# Side-chain replacements in a minibinder against an RND efflux pump membrane fusion protein

The target was a barrel-sandwich domain-containing membrane fusion protein of an RND efflux pump from Bacillaceae, possibly just one domain of it. The site was a patch of loops and neighbouring strands, which a 94-residue minibinder met with its helices and a long loop.

Target sequence: MRKLLYGAAAVMLMTTLAACTEKDTEDTAEETRVAAVEVAEAKEGGLSIDRSVFGRTSPNSSSPVMLQMGGEVDSLEAANGDEVEEDDIIARISTPAGKQTVRAPKDGEIANLNVSEGDMVSNEEPLAIVADLETMKLEFTVTASLRSLFSVDDQLKVTINGKEYEAKVTAISTMPNDTGLYPVKATVENEKGEILPGMVAELSVPEQQVDEAVLVPTAAIVEENDETFVYLVKDEKAVKQPVTILATQSAETAIEGEIKKGDQLVVTGQLTLSDGSAVNVVKGE

Starting binder: SVKEIIREELEKLLNSSEKDELAYESFISTAYILQGYLLGEVKTKEDIKDKAKEFEEKAEEYGLFDKNYPWRFEYESDEEYKEAIREALEMLEQ

A model of the two together, with the target as the first chain:
């Protein structure tokens, strides 16, 4: 009787107690569970998906300094970096016809003068170049889709050697190069002489732009089972709110949906949440 | 011989009383051919013609025969010009 009563009554009492405990525990446990989350505020504004485009600098113009014939450098009257005017003497070369006086073909700055007095030089290549470096040319190569973002006379902010400059678009090619990209040409003023030929210019272009939208941290976006949503925090509960993504960057995402500026969105702790989950907002430190 | 041809042209220029642009261009062209001879690039009459053509093509490319072009050889006097011809003859005879 005690073993059977304990066996049957203990099984029924343990089953009933387990069932009652199970019922009470299930109800109590579900109602008291709280998830720790971190939140960030929704904003309003524009979002631009930017792409870096790279280009190269070159002189506005350059003119070769040519010899009539080769010979020995008798004297040098100019040096690299010198400003010269047309007809200024650059060098004197001793030849079988006597001394050749070599003069600047144009106004500009002397470059690539890599000879010394006493050197033998030939007329097969330039002695130097005279370059206009006061204005620099830039050439960017872009895809057909990005090409449509440019117009002649556009003012561009470009970065060259870690400094920002303003460049003006002068030409946009209708013919692709050998790699299928389209040249876009611009000019930049080189007032301080800090831009050298062959430097890399970087330009950010807005590949996609959303002018006015709700901006949320990208970390707040949840994609699950072909649904896109965020968790709003209201009254210490997570509210599942469907949204449509308009554009995404690494830190911010532009959305459409029932989200307003100032709404508190879960950015950490989403994995344990469901619609209506109780939450405790913690500070990220 | 090639040497004799060059010598005859230099002597003609030295003994000439002509002092115009054509005389200067003739000397500069002859000095270019002389340079090719000294480098061993001119050994036949055909080489003289080839060297003369090479100089003309370069001069045309850069406008070197334009009378207003600043590249032209300029001699400060007739004596300097004639001395340059004598020096070219000395180079030939070495």
């Amino acid at each position: 009787m005690r073993k059977l009563l304990y066996g049957a009554a203990a099984v029924m009492l343990m089953t009933t107690l387990a069932a009652c405990t199970e019922k009470d525990t299930e109800d109590t446990a579900e109602e008291t569970r709280v998830a720790a989350v971190e939140v960030a505020e929704a904003k309003e504004g524009g979002l631009s998906i930017d792409r870096s485009v790279f280009g190269r600098t070159s002189p506005n113009s350059s003119s070769p300094v040519m010899l009539q014939m080769g010979g020995e450098v008798d004297s040098l009257e100019a040096a690299n970096g010198d400003e010269v005017e047309e007809d200024d003497i650059i060098a004197r070369i001793s030849t079988p016809a006597g001394k050749q006086t070599v003069r600047a073909p144009k106004d500009g700055e002397i470059a690539n003068l890599n000879v010394s007095e006493g050197d033998m030089v030939s007329n097969e290549e330039p002695l130097a170049i005279v370059a206009d470096l006061e204005t620099m040319k830039l050439e960017f190569t872009v895809t057909a889709s990005l090409r449509s973002l440019f117009s002649v006379d556009d003012q561009l902010k470009v970065t060259i050697n870690g400094k920002e400059y303003e460049a003006k678009v002068t030409a946009i090619s209708t013919m692709p190069n050998d790699t299928g990209l389209y040249p876009v040409k611009a000019t930049v003023e080189n007032e301080k002489g800090e831009i050298l030929p062959g430097m890399v210019a970087e330009l950010s272009v807005p590949e996609q732009q959303v002018d006015e939208a709700v901006l949320v941290p990208t970390a707040a976006i949840v994609e699950e089972n072909d649904e896109t949503f965020v968790y709003l925090v209201k009254d210490e509960k997570a509210v599942k709110q469907p949204v449509t993504i308009l554009a995404t960057q690494s830190a911010e995402t532009a959305i459409e949906g029932e989200i307003k500026k100032g709404d508190q969105l879960v950015v950490t702790g989403q994995l344990t949440l469901s619609d209506g989950s109780a939450v405790n907002v913690v500070k990220g430190e | 011989s090639v040497k004799e041809i060059i010598r005859e042209e230099l002597e003609k220029l030295l003994n000439s009383s002509e002092k115009d642009e054509l005389a200067y261009e003739s000397f500069i062209s002859t000095a270019y051919i002389l340079q090719g001879y000294l480098l061993g690039e001119v050994k036949t009459k055909e080489d003289i013609k080839d060297k003369a053509k090479e100089f003309e093509e370069k001069a045309e490319e850069y406008g070197l025969f334009d009378k207003n072009y600043p590249w032209r050889f300029e001699y400060e006097s007739d004596e300097e010009y004639k001395e340059a011809i004598r020096e070219a003859l000395e180079m030939l005879e070495q």

The site centred on two target stretches, Met66 to Gly70 and Thr95 to Pro105, with Asn123 nearby. All effects described here came from how a structure prediction model rated the interface, and none was confirmed by experiment. Each mutant was built on the best design so far, the incumbent, and compared with it.

## p.Leu64Phe

The modelled interface improved, and this mutant became the incumbent. In the binder's long loop, both leucine and phenylalanine rested against target Gln68. The ring may have offered the glutamine a broader surface, although binder Pro70 and Phe73 lost contact with target Arg103 and Lys99, respectively.

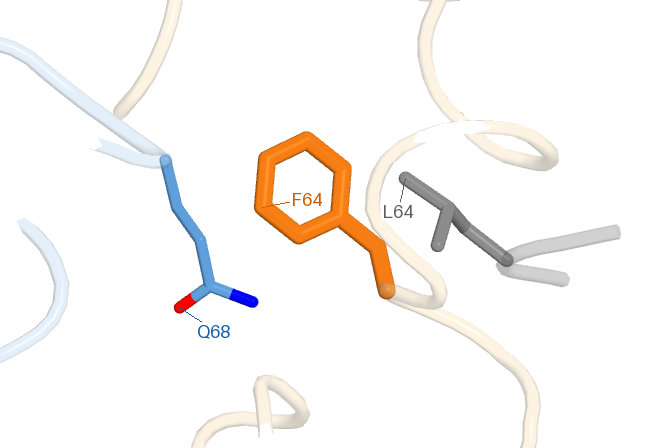
p.Leu64Phe beside target Gln68, with the old binder laid onto the new pose, the old side chain gray, the new one orange and the target blue. In every panel, a dashed line is a polar contact in that particular model; a bond that most other predictions lack is treated as absent in the text.

## p.Leu38Phe

The modelled interface deteriorated, so Leu38 stayed. This helix 2 leucine only grazed target Pro96 and Met120, whereas phenylalanine pressed against Pro96. Aromatic rings often pair well with proline, and the contacts did not explain the setback.

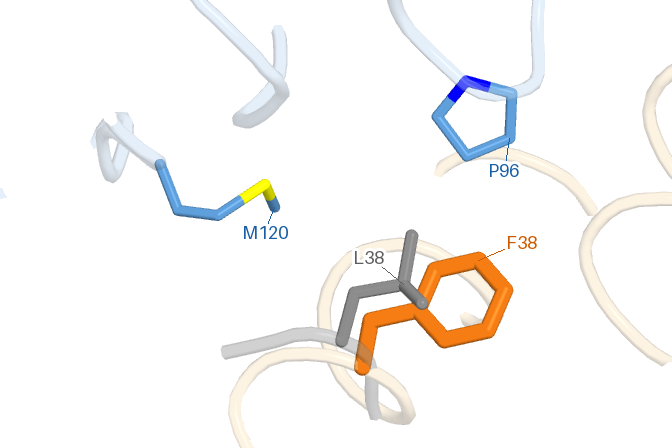
p.Leu38Phe with target Pro96 and Met120.

## p.Ile28Val + p.Glu41Lys

The modelled interface was essentially unchanged, and neither replacement was kept. Valine at binder position 28 skimmed target Met69 and Ala97, as isoleucine had. Binder Glu41 had sat near the similarly charged target Glu124; lysine removed that possible repulsion but found no lasting partner.

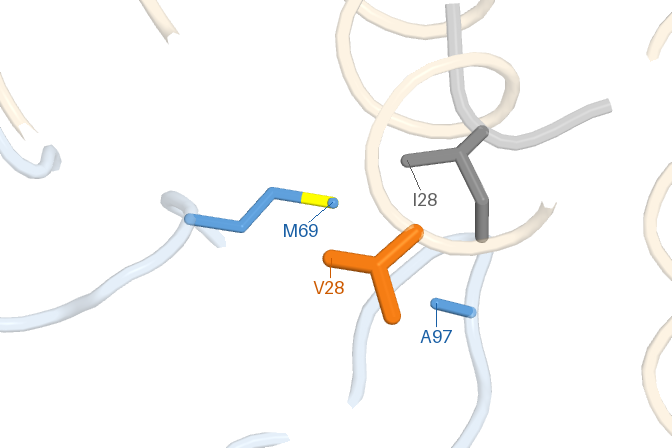
p.Ile28Val near target Met69 and Ala97.

## p.Phe27Leu

With this replacement the modelled interface deteriorated, and the incumbent stood. From helix 2, binder Phe27 had lain against target Ala97, while leucine made no consistent target contact. Leucine is also hydrophobic but probably lacked the ring's reach, and new contacts along the binder's long loop did not compensate.

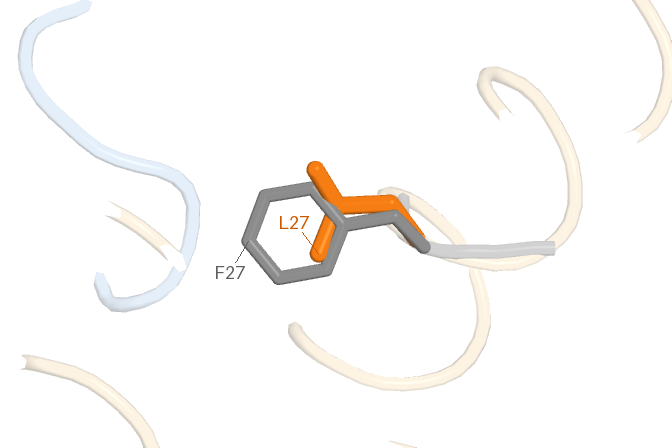
p.Phe27Leu, with the old binder superimposed on the new pose.

## p.Ala31Phe + p.Tyr32Ile

The modelled interface deteriorated sharply, and the pair was dropped. In helix 2, Phe31 met the same target residues as alanine had: Met69, Pro96 and Ala97. Binder Tyr32 had leaned on target Met69 and hydrogen-bonded to Asn123, but isoleucine merely brushed Gln68 and Met69.

The binder also shifted, and its Gln35 lost both a hydrogen bond to the target Gly70 backbone and contact with Pro96. Crowding by the new ring was plausible, though this mutant could not separate the two replacements.

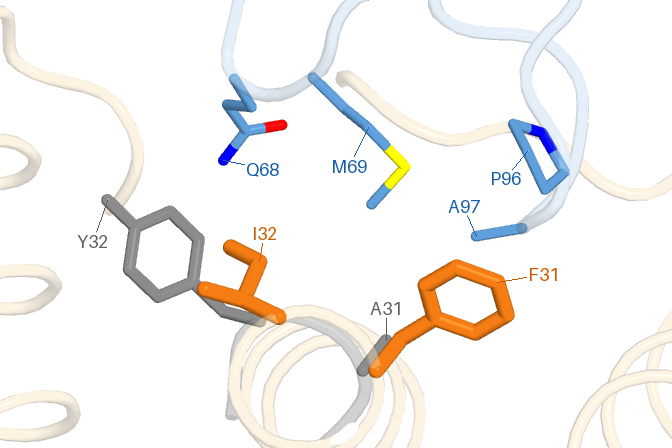
p.Ala31Phe + p.Tyr32Ile with target Gln68, Met69, Pro96 and Ala97, the old binder laid onto the new pose.

## p.Phe27Val

Here the modelled interface deteriorated severely, so Phe27 was retained. No reliable binding arrangement was predicted, leaving no new contacts to inspect. Valine is short and a poor helix former, so it may have both missed target Ala97 and unsettled helix 2.

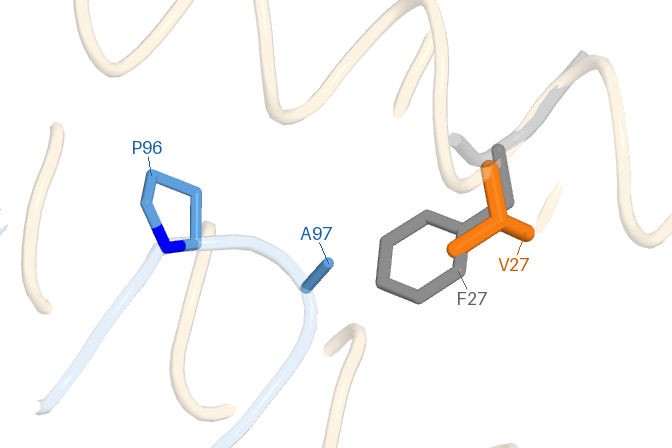
p.Phe27Val overlaid on the incumbent's pose, near target Pro96 and Ala97.

## p.Ala88Tyr

The modelled interface deteriorated greatly, and the mutant was discarded. Ala88, in binder helix 4, had sat against target Pro96; with tyrosine, the binder could not be placed with confidence. A gap that suited a methyl group probably could not hold a phenol ring.

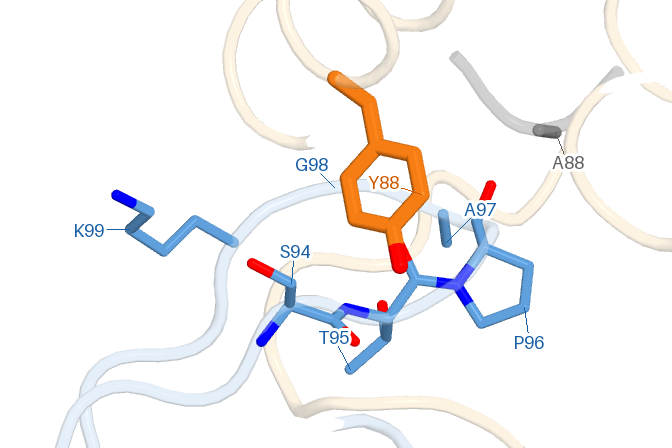
p.Ala88Tyr laid onto the incumbent's pose, beside target Ser94 through Lys99.

## p.Leu34Trp

The modelled interface deteriorated, leaving Leu34 in place. Both side chains reached from helix 2 to target Pro96, so the contacts gave no clear cause. The rigid indole may have fitted less neatly around the proline.

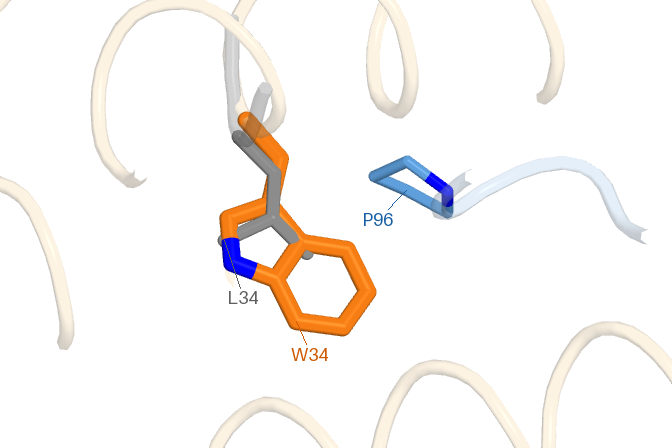
p.Leu34Trp next to target Pro96.

## p.Phe27Glu

This mutant's modelled interface deteriorated drastically, and Phe27 again stayed. Where the ring had covered target Ala97, the glutamate version yielded no trustworthy placement. A carboxylate is costly to strip of water, and the nonpolar target side chains there presumably offered nothing in return.

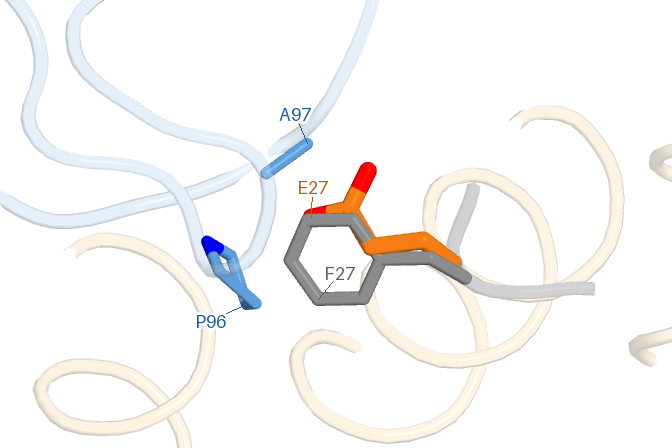
p.Phe27Glu superimposed on the incumbent's pose, with target Pro96 and Ala97.

## p.Lys51Asn + p.Tyr75Phe

The modelled interface deteriorated steeply, and neither replacement went forward. Lys51 in binder helix 3 had formed a salt bridge with target Glu124, and Tyr75 in the binder loop had hydrogen-bonded to the target Ala97 backbone. Without that charge and hydroxyl, no dependable complex emerged. Either loss, or both, could have been responsible.

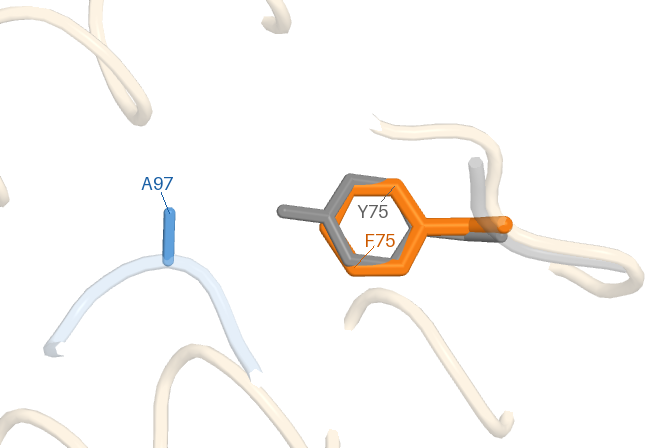
p.Tyr75Phe laid onto the incumbent's pose, beside target Ala97.

## p.Lys58Arg + p.Trp71Gly

The modelled interface improved, and both replacements entered the incumbent. In the preceding design, Lys58 of helix 3 had no stable target partner, whereas arginine lay against target Asn123 and hydrogen-bonded to its backbone. In the binder loop, Trp71 had touched target Gln68 and made a backbone hydrogen bond to it; the glycine backbone bonded to target Gln100 instead.

Binder Phe55 and Tyr69 also settled against target Gln68, and Tyr69 bonded to the target Met66 backbone. Arginine's extra hydrogen-bond donors and the space vacated by tryptophan could each have helped, but neither replacement was tested alone.

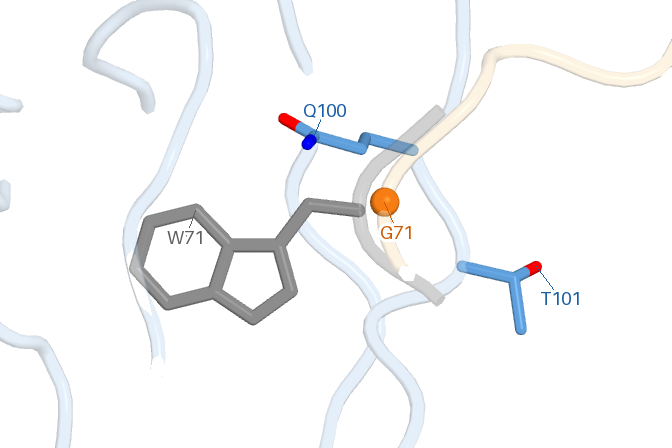
p.Trp71Gly with target Gln100 and Thr101, the old binder laid onto the new pose.

## p.Tyr32His + p.Pro70Tyr

The modelled interface held roughly level, so the incumbent remained. Binder His32 made only glancing contact where tyrosine had rested on target Met69. Binder Tyr70 preserved proline's backbone pairing with target Arg103, while adding contact with target Val65 and hydrogen bonds to the Pro64 and Met66 backbones. Gains in the loop may have offset losses on the helices, which included binder Phe55 leaving target Gln68.

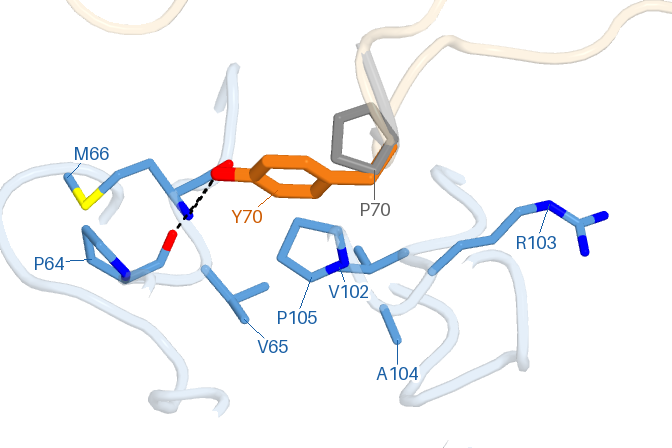
p.Pro70Tyr among target Pro64 to Met66 and Val102 to Pro105.

## p.Gly71Ala

With one added methyl group, the modelled interface improved, giving a new incumbent. Binder Ala71 nestled against target Leu67 and Gln100, and its backbone hydrogen bond moved from Gln100 to Gln68. Its neighbour Arg72 gained a backbone pairing with target Thr101. Alanine plausibly filled a small hollow and steadied the loop alongside the target strand.

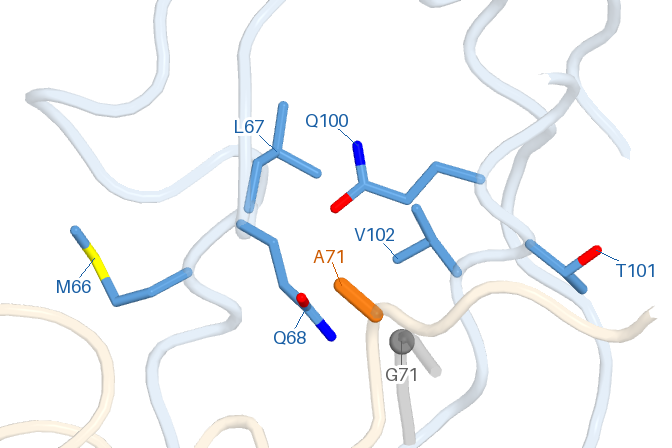
p.Gly71Ala with target Met66 to Gln68 and Gln100 to Val102.

## p.Arg72Asp

The modelled interface stayed much the same, and Arg72 was kept. This binder loop arginine had formed a salt bridge with target Asp87 while lying close to the positive target Arg103. Aspartate gave up both the attraction and the repulsion, and hydrogen-bonded to target Gln68. The backbone pairing with target Thr101 survived and may have mattered more than the charge.

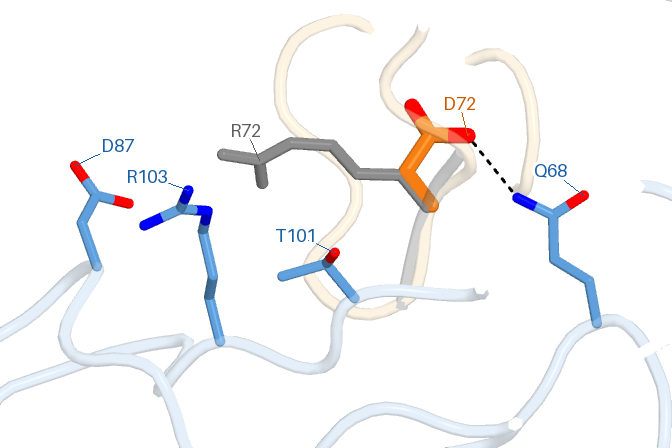
p.Arg72Asp with target Gln68, Asp87, Thr101 and Arg103.

## p.Ala71Glu

The modelled interface deteriorated heavily, so Ala71 stayed. Glutamate kept the backbone hydrogen bond to target Gln68 but lay against Val65 and Val102 rather than Leu67 and Gln100. Binder Pro70 lost its backbone pairing with target Arg103, and binder Phe55 and Tyr69 came off target Gln68. A larger, charged group beside those valines probably distorted the loop's fit.

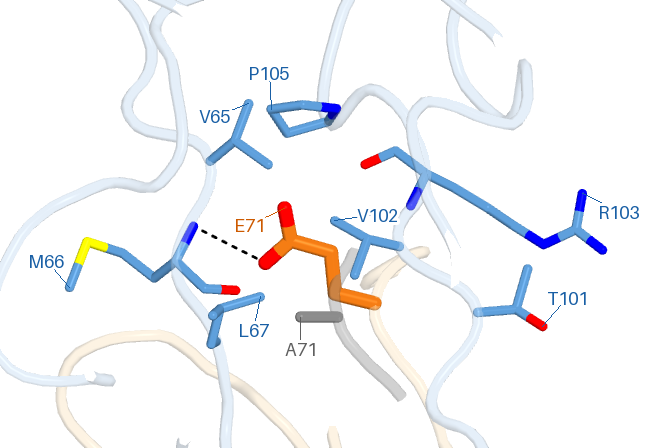
p.Ala71Glu with target Val65 to Leu67, Thr101 to Arg103 and Pro105.

## p.Ala31Phe

With this replacement alone, the modelled interface deteriorated sharply, and Ala31 was retained. The ring touched target Met69, Pro96 and Ala97, as alanine had, but binder Leu34 lost target Pro96, and binder Phe55 and Phe73 lost target Gln68. Phenylalanine seemed to act as a wedge, harmful even with binder Tyr32 intact.

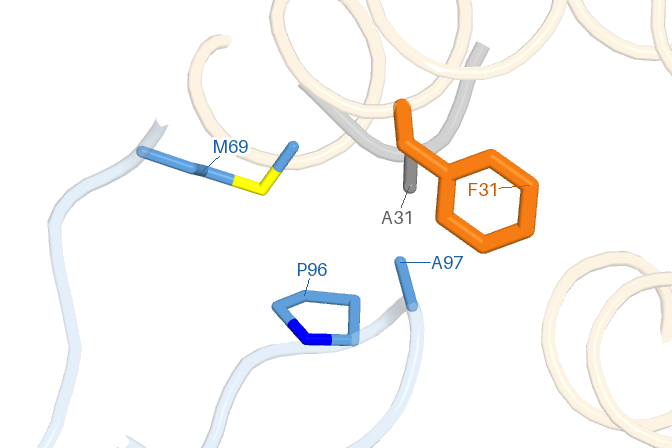
p.Ala31Phe facing target Met69, Pro96 and Ala97.

## p.Lys58Arg + p.Leu64Phe + p.Trp71Ala, and what the predictions favored

The best design carried these three replacements, with position 71 reaching alanine by way of glycine. Its modelled interface was confidently predicted and greatly improved over the start.

Final binder: SVKEIIREELEKLLNSSEKDELAYESFISTAYILQGYLLGEVKTKEDIKDKAKEFEERAEEYGFFDKNYPARFEYESDEEYKEAIREALEMLEQ

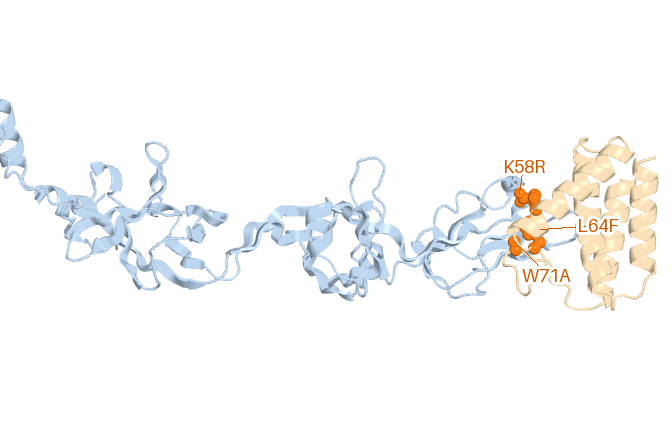
The whole final complex, with the target pale blue, the binder pale orange and the side chains that differ from the start as orange spheres.

Around target Met69, Pro96 and Ala97, the predictions favored a closely sized nonpolar surface on the binder. Phenylalanine at 27 outranked leucine, valine and glutamate, while alanine at 31 and 88 and leucine at 34 and 38 outranked the aromatic replacements tried there. Binder Lys51 and Tyr75 were best left intact, though they were tested only as a pair.

Along target Met66 to Gln68 and the nearby strand, they favored phenylalanine at binder position 64 and a small, uncharged alanine at 71, with the backbones of binder 70 and 72 paired to target Arg103 and Thr101. Arginine at binder 58, reaching the target Leu67 and Asn123 backbones, belonged to this arrangement, although its own contribution was not isolated. Either charge was tolerated at binder 72. The changes to avoid, by these predictions, were extra bulk facing target Pro96, loss of the ring at binder 27, and glutamate against nonpolar target surface at binder 27 or 71.